Client: The target is a putative polyhydroxyalkanoate system protein from Gammaproteobacteria: MSEINITYPLECHIDHSKQTLQTMLNALRDKYAIQHEFVTETECRLSGSGVTGNLLIKDDGIEIYAKLGFFMIPFKSVIENEINNKLDECFDT

The starting antibody Fv, numbered sequentially along each chain, is: VH: EVQLVQSGAEVKKPGESLKISCKGSGYDFIKDYIGWVRQMPGKGLEWMGIILISFGLTRYSPSFQGQVTISADKSISTAYLQWSSLKASDTAMYYCARATDEYGVADFWGQGTLVTVSS VL: DIVMTQSPDSLAVSLGERATINCKSSQSVFHSDFDKEVLAWYQQKPGQPPKLLIYWGSNRASGVPDRFSGSGSGTDFTLTISSLQAEDVAVYYCQQTVQMPGTFGQGTKVEIK

The two are predicted to dock like this:
């Protein structure tokens, strides 16, 4: 099964990272209908068309794991690039 | 009840543009895919391309890449197939079909749109 | 592109008799990630859109009579109509969607007699 695995290193401040991440998650929901639900302070479940997964906030960064549905697999690299671009926008200068 | 309703038959001349539509209802249109299939008169089925509605991402058959444009308007649950300049060889029946990850296939089809291109 | 080849191009079968349609792909249509043969069969009657009969090689779609069955694996697949009825007169297509483009076979016309 094709999977997305992203490890995004960050200087860890969990409160700031969660606030910034919430902005990104809201943008993904509004643009791509990817829903999110925090199940703990540091774990967020993701669901959408052809994708399910979770995001973990850690001391040293963010981990994103997603499984792709059958017809979504050909679009894997485009989706990976979009996720990384959103993370860069949220956490880079 | 799932429905895919396509726009009506078209009679066009070579060189004209055309945009035909496929409106989905009875399911979460944004969550699924819409594929387009051509059937030339008396011929079989040809896969043209597919759109992932939520992301607006498309893939085309090599035979149709650059020949047509597939798009969607999420706000009105409608997918489109578009030509900038029709040819007589574009005369065919065009079907839209819903594809789902659950089945890996097209499980529901629109009624078809007949496009006739002649001078 | 995966080429899908059906045989025969046309088939005449007496009412109540068995009709067999073969579909061969130029490469395997098995998807290891999903453990599925990604092969579908469609029925198309004159003036109508195609109707899904079989998905994943052998699964009947909702509302499809038990007389329709799919079998096969890898590159060789069969649609069987165990007892042909008058309403089964149609053109039948196989399709693979293991990779894009999701190509169709050329079709098999089934007639009575």
């Amino acid at each position: 099964m094709s999977e997305i695995n992203i490890t995004y290193p960050l200087e860890c401040h969990i409160d700031h990272s969660k606030q910034t991440l919430q902005t990104m998650l809201n943008a993904l929901r509004d643009k791509y209908a990817i829903q999110h639900e925090f199940v703990t302070e540091t774990e967020c479940r993701l669901s959408g068309s052809g994708v399910t997964g979770n995001l973990l906030i850690k001391d040293d960064g963010i981990e994103i794991y997603a499984k792709l549905g059958f017809f979504m697999i050909p679009f894997k690299s485009v989706i990976e690039n979009e996720i990384n671009n959103k993370l860069d926008e949220c956490f880079d200068t | 009840e799932v429905q895919l309703v396509q726009s009506g038959a078209e009679v066009k001349k070579p060189g004209e543009s055309l945009k035909i539509s496929c409106k989905g209802s009875g399911y979460d249109f944004i969550k699924d895919y819409i594929g387009w299939v051509r059937q030339m008169p008396g011929k079989g089925l040809e896969w043209m391309g597919i759109i992932l509605i939520s992301f607006g991402l498309t893939r085309y058959s090599p035979s149709f890449q650059g020949q047509v444009t597939i798009s969607a308007d999420k706000s009105i649950s409608t997918a489109y197939l578009q030509w900038s300049s029709l040819k007589a060889s574009d005369t065919a029946m065009y079907y839209c079909a819903r594809a789902t990850d659950e089945y890996g296939v097209a499980d529901f089809w629109g009624q078809g749109t007949l496009v006739t291109v002649s001078s | 592109d995966i080429v899908m080849t059906q045989s025969p191009d046309s088939l005449a079968v007496s009412l109540g008799e068995r009709a067999t349609i073969n579909c061969k792909s130029s490469q395997s249509v098995f998807h290891s990630d999903f453990d599925k043969e990604v092969l579908a069969w469609y029925q198309q009657k004159p003036g109508q859109p195609p109707k899904l009969l079989i998905y994943w090689g052998s699964n009947r779609a909702s509302g499809v009579p038990d007389r329709f069955s799919g079998s096969g694996s890898g590159t060789d697949f069969t649609l069987t109509i165990s007892s042909l009825q008058a309403e089964d007169v149609a053109v039948y297509y196989c399709q693979q969607t293991v990779q894009m483009p999701g190509t169709f076979g050329q079709g098999t016309k089934v007639e009575i007699k």

Consultant: Every structure and binding outcome here is a prediction, with no measurements behind it.

Client: Say whether heavy-chain I30A/T100M with light-chain F34W hurts or helps predicted binding.

Consultant: It hurts badly, in the prediction. In the starting design, light-chain Phe34 packs against target Phe70 and Ile73, heavy-chain Ile30 hydrogen-bonds through its backbone to target Ser49, and heavy-chain Thr100 grazes target Phe71. The variant has no reliable pose. Tryptophan may be too bulky, but no edit can be singled out.

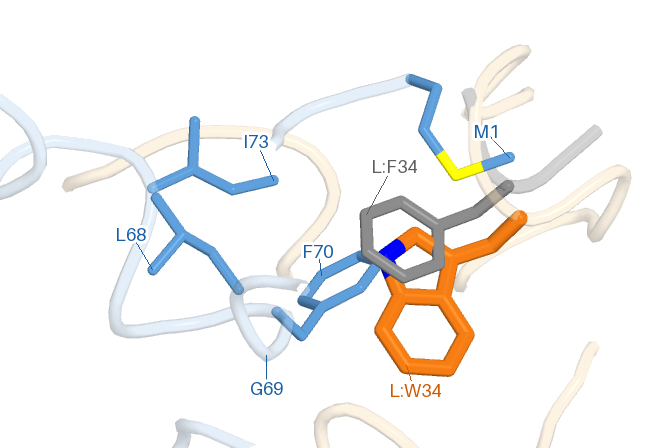
Light-chain F34W near target Phe70 and Ile73, with the old side chain gray, the new one orange and target residues blue. Throughout, dashed lines are the polar contacts of just the one model drawn; the description keeps to bonds found in a majority of the models.

Client: With heavy-chain D101S and light-chain D33F, would the binder be expected to hold on more firmly?

Consultant: No, far less firmly, as modelled. Heavy-chain Asp101, in CDR-H3, lies against target Gly69 and Phe70 and hydrogen-bonds to the backbone of Phe70 and Phe71. Light-chain Asp33 only brushes target Met1 and Ser2. No convincing complex emerges, plausibly because serine cannot replace a carboxylate that accepts bonds from backbone amides.

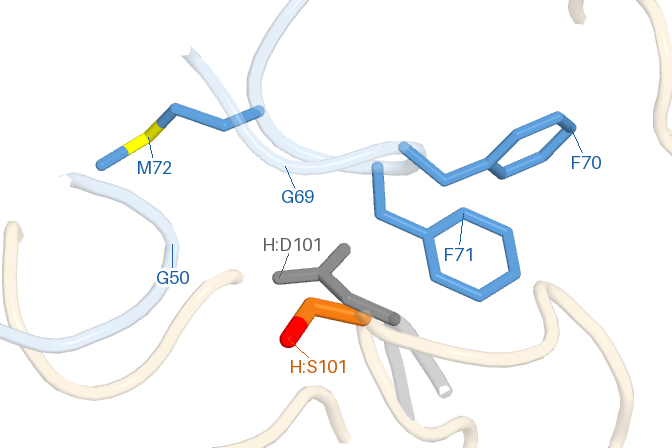
Heavy-chain D101S, laid onto the earlier design's pose, near target Gly69, Phe70 and Phe71.

Client: Is heavy-chain A99D/V105F predicted to bind less well than the incumbent?

Consultant: Yes, weaker binding is predicted. Heavy-chain position 99 still packs on target Phe71, but now puts a charge against that ring, probably a poor match. The larger Phe105 touches it no more than valine does. Heavy-chain Tyr33 gains a hydrogen bond, while those to target Ser49 and Pro74 disappear.

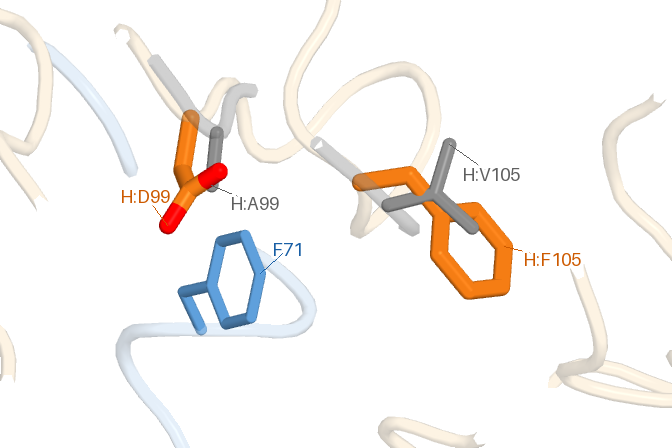
Heavy-chain A99D/V105F beside target Phe71.

Client: What happens to computed affinity with heavy-chain Y33L/T58V and light-chain H31Y?

Consultant: Predicted affinity falls. Leucine at heavy-chain 33 keeps the packing on target Phe71 but has no hydroxyl to bond with the Met72 backbone. Light-chain residue 31 moves from target Phe70 to Ile73, and heavy-chain 58 stays marginal. Heavy-chain Asp101 gains contacts, which apparently do not compensate.

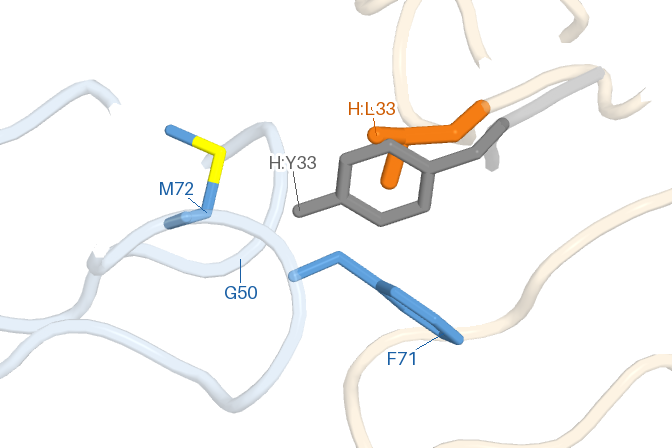
Heavy-chain Y33L near target Phe71 and Met72.

Client: Does modelled binding get worse or better with heavy-chain G104F and light-chain F34Y?

Consultant: Worse, the prediction says. Heavy-chain Phe104 packs on target Phe70 and Phe71, which glycine hardly reaches. Light-chain Tyr34 gains a bond to the Phe70 backbone but leaves Ile73. Meanwhile, heavy-chain Asp101 loses its packing on Phe70, and the bonds to target Ser49 and Pro74 go. The added bulk may displace useful contacts.

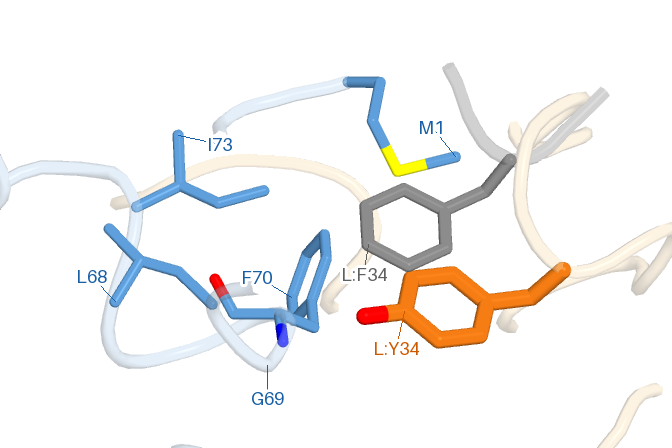
Light-chain F34Y near target Phe70 and Ile73.

Client: How does heavy-chain D101Q with light-chain D33T fare against the incumbent?

Consultant: It is predicted to fare much worse, with no dependable pose. Glutamine is longer than aspartate and neutral, so it may fit poorly against the backbone of target Phe70 and Phe71. The peripheral light-chain edit could also contribute.

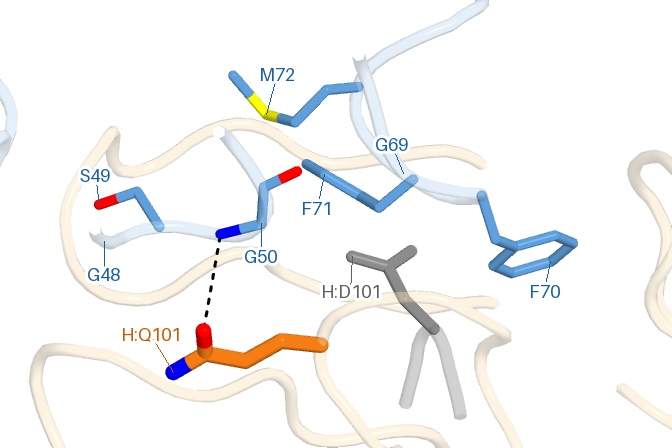
Heavy-chain D101Q near target Gly69, Phe70 and Phe71.

Client: Does heavy-chain T58R with light-chain F34R/T97V hurt or help?

Consultant: It hurts modelled binding severely, and the pose becomes uncertain. Both threonines sit at the fringe of the contact, whereas light-chain Phe34 covers target Phe70 and Ile73. A charged arginine on that hydrophobic patch is my main suspect, though it is not tested alone.

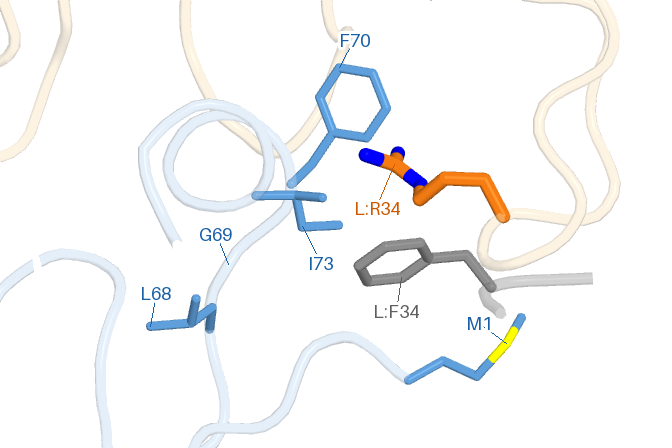
Light-chain F34R near target Phe70 and Ile73.

Client: Would heavy-chain G104A with light-chain V38A be expected to give a firmer hold?

Consultant: Yes, a firmer hold is predicted, and this becomes the incumbent. The new methyl at heavy-chain 104 packs on target Phe70 as light-chain 38 draws back from it. Light-chain Trp56 and Thr97 now pack on that ring too, suggesting that the pair reshapes its pocket. Heavy-chain Tyr33 trades its hydrogen bond to target Met72 for packing.

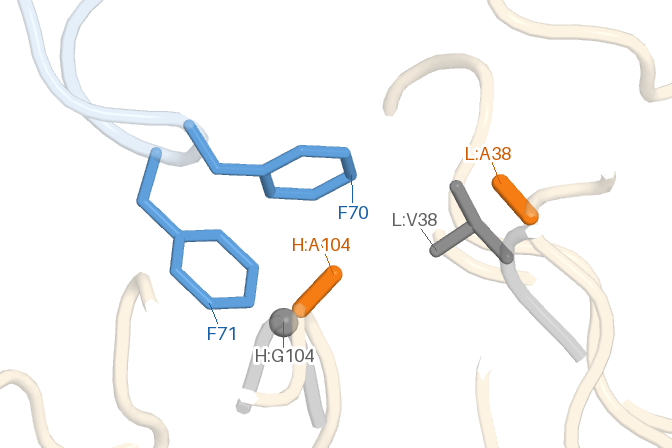
Heavy-chain G104A and light-chain V38A beside target Phe70 and Phe71.

Client: Is heavy-chain F55T/A104S expected to bind less well than this incumbent?

Consultant: Yes, weaker binding is expected. Heavy-chain Phe55, in CDR-H2, nestles among target Tyr32, Ile34, Val51 and Met72. The smaller threonine meets Lys31, Tyr32 and Ala33 instead, and the pose shifts. Heavy-chain Ser104 loses steady contact with the target. Both edits probably give up useful hydrophobic packing.

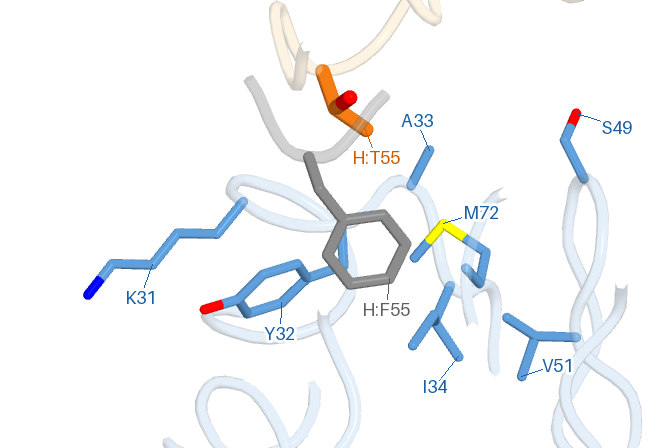
Heavy-chain F55T near target Lys31, Tyr32, Ala33 and Ile34.

Client: What does heavy-chain T58W/D101Y do to predicted affinity?

Consultant: Computed affinity falls sharply, and no trustworthy pose remains. Heavy-chain Thr58 only skims target Phe75, so I suspect mainly the tyrosine, which puts a large ring where Asp101 bonds to the target backbone.

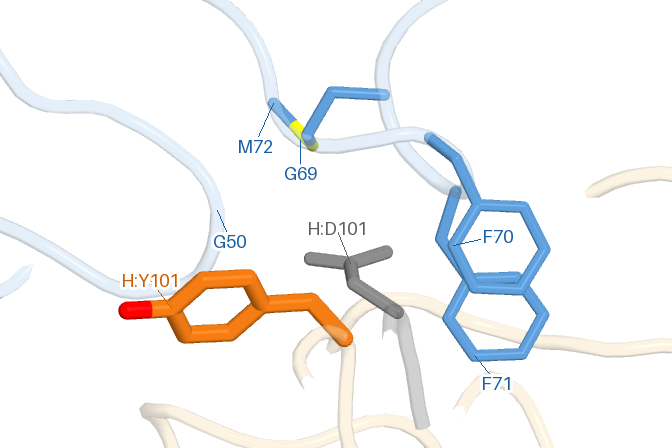
Heavy-chain D101Y near target Gly69, Phe70 and Phe71.

Client: Is predicted binding worse or better with heavy-chain Y33M/A104W and light-chain A38Y?

Consultant: Much worse, most likely, and the modelled pose is unreliable. Two large aromatics replace the alanines flanking target Phe70, presumably crowding it out. Methionine also removes the heavy-chain Tyr33 ring that rests on target Phe71 and Met72.

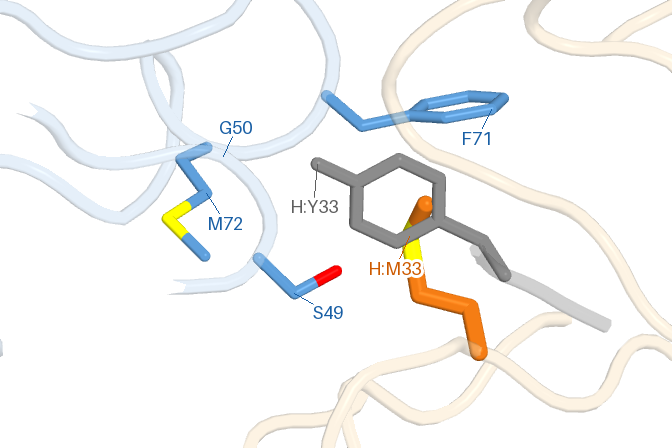
Heavy-chain Y33M near target Phe71 and Met72.

Client: Briefly, how does heavy-chain S54T/L57D compare with the incumbent?

Consultant: It fares far worse in the prediction, with no credible pose. Heavy-chain Leu57 packs on target Phe75 and Val78, nonpolar neighbours that would offer aspartate little in return for shedding water. Threonine also adds bulk at heavy-chain 54, close to target Tyr32 and Ser49.

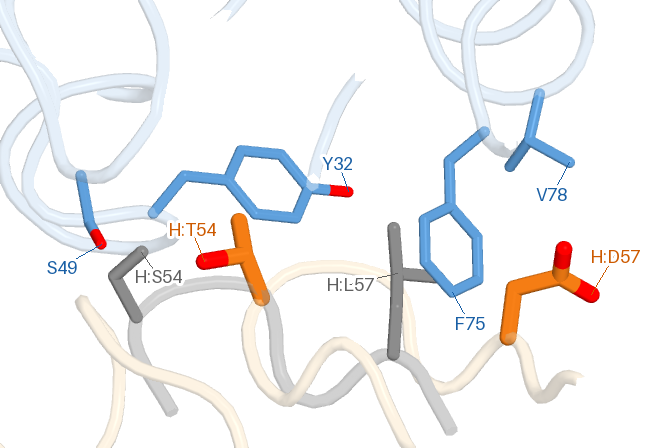
Heavy-chain S54T/L57D near target Tyr32, Ser49, Phe75 and Val78.

Client: Say whether heavy-chain S54A/A99G/V105A hurts or helps.

Consultant: It helps predicted binding, and these edits are carried forward. Heavy-chain 54 still only brushes target Lys31, Tyr32 and Ser49. Heavy-chain 99 eases off target Phe71, and 105 remains at its edge. Light-chain Met100 gains packing on target Phe75. Smaller side chains may let the surfaces settle together, but the contacts explain little.

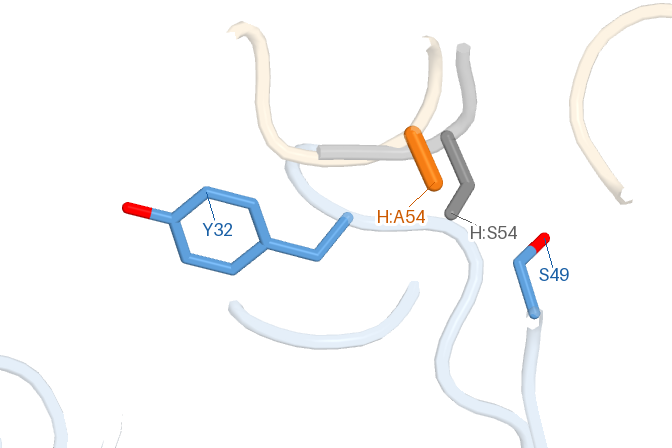
Heavy-chain S54A near target Tyr32 and Ser49.

Client: With heavy-chain D101G alone, would the modelled binder hold on more firmly?

Consultant: No, less firmly, according to the prediction. Glycine loses the hydrogen bonds to the backbone of target Phe70 and Phe71 and hardly touches either residue. Light-chain contacts with target Phe70 and Phe75 loosen as well. As a single edit, this is the clearest evidence that the aspartate matters.

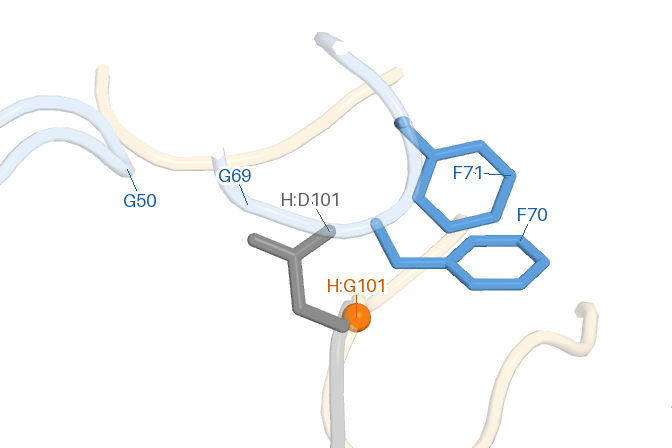
Heavy-chain D101G near target Gly69, Phe70 and Phe71.

Client: Is weaker binding predicted for heavy-chain L52A?

Consultant: No, better binding is predicted, and it becomes the incumbent. Leucine packs on target Met72 and Phe75, while alanine scarcely reaches them, and light-chain Met100 also comes off Phe75. Losing contacts does not explain a gain; perhaps leucine is too tight a fit.

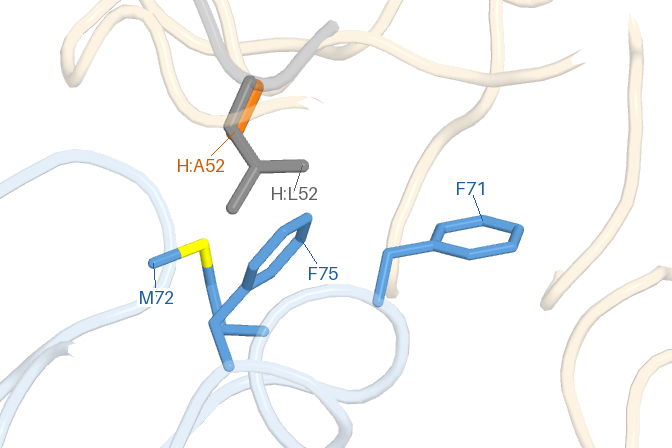
Heavy-chain L52A near target Met72 and Phe75.

Client: What happens to computed affinity with heavy-chain R59P/T100V/D101E?

Consultant: Predicted affinity drops steeply. Heavy-chain Pro59 still packs on target Phe75 but cannot make arginine's hydrogen bond to the Pro74 backbone, and heavy-chain 100 stays marginal. Heavy-chain Glu101 keeps the bonds to target Phe70 and Phe71 and reaches Gly50 as well, so those bonds alone are not enough. Proline or glutamate's extra length could be responsible.

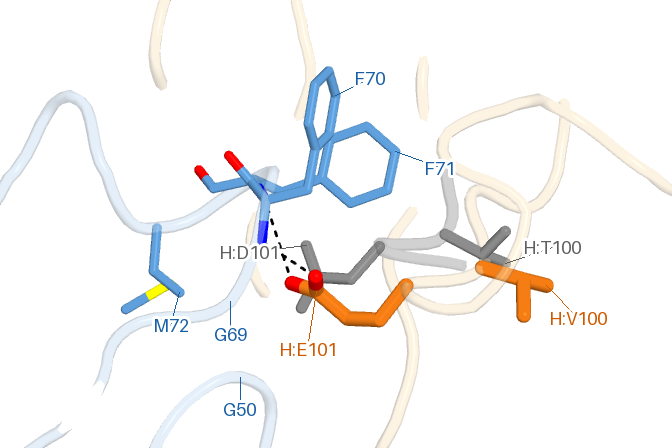
Heavy-chain T100V/D101E near target Gly50, Phe70 and Phe71.

Client: Which design is best overall?

Consultant: The one carrying heavy-chain L52A/S54A/A99G/G104A/V105A and light-chain V38A. It is predicted to bind far better than the start, with a confidently modelled interface.

Its sequence is: VH: EVQLVQSGAEVKKPGESLKISCKGSGYDFIKDYIGWVRQMPGKGLEWMGIIAIAFGLTRYSPSFQGQVTISADKSISTAYLQWSSLKASDTAMYYCARGTDEYAAADFWGQGTLVTVSS VL: DIVMTQSPDSLAVSLGERATINCKSSQSVFHSDFDKEALAWYQQKPGQPPKLLIYWGSNRASGVPDRFSGSGSGTDFTLTISSLQAEDVAVYYCQQTVQMPGTFGQGTKVEIK

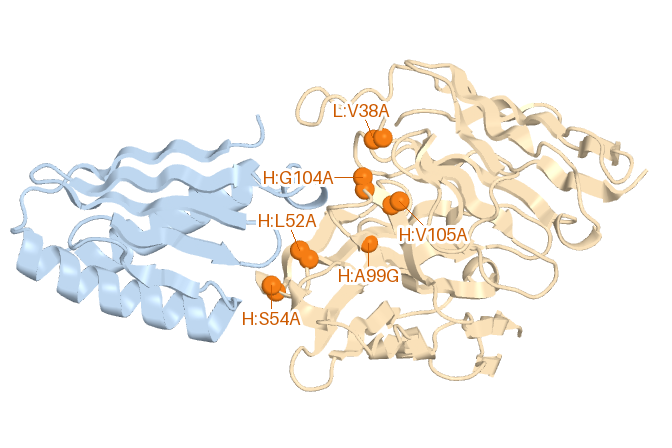
The whole final complex, with the target pale blue, the binder pale orange and side chains that differ from the start as orange spheres.

Client: What does this target want from a binder?

Consultant: The predictions favor a close fit around the target's largely hydrophobic stretch from Gly69 to Phe75. Heavy-chain Asp101 anchors its backbone. Target Phe70 sits among light-chain His31, Phe34, Trp56 and Thr97, with alanines at light-chain 38 and heavy-chain 104. Heavy-chain Tyr33 and Ile50 pack on target Phe71.

Further out, they favor keeping hydrophobic heavy-chain Phe55 by target Tyr32 and Ile34, Leu57 by target Phe75 and Val78, and Arg59 bonded to the target Pro74 backbone. Small residues suit heavy-chain 52 and, judged as a group, 54, 99 and 105.

They disfavor replacing heavy-chain Asp101, placing charges against the hydrophobic patches, and adding bulk around target Phe70 and Phe71, though most of that evidence comes from combined edits.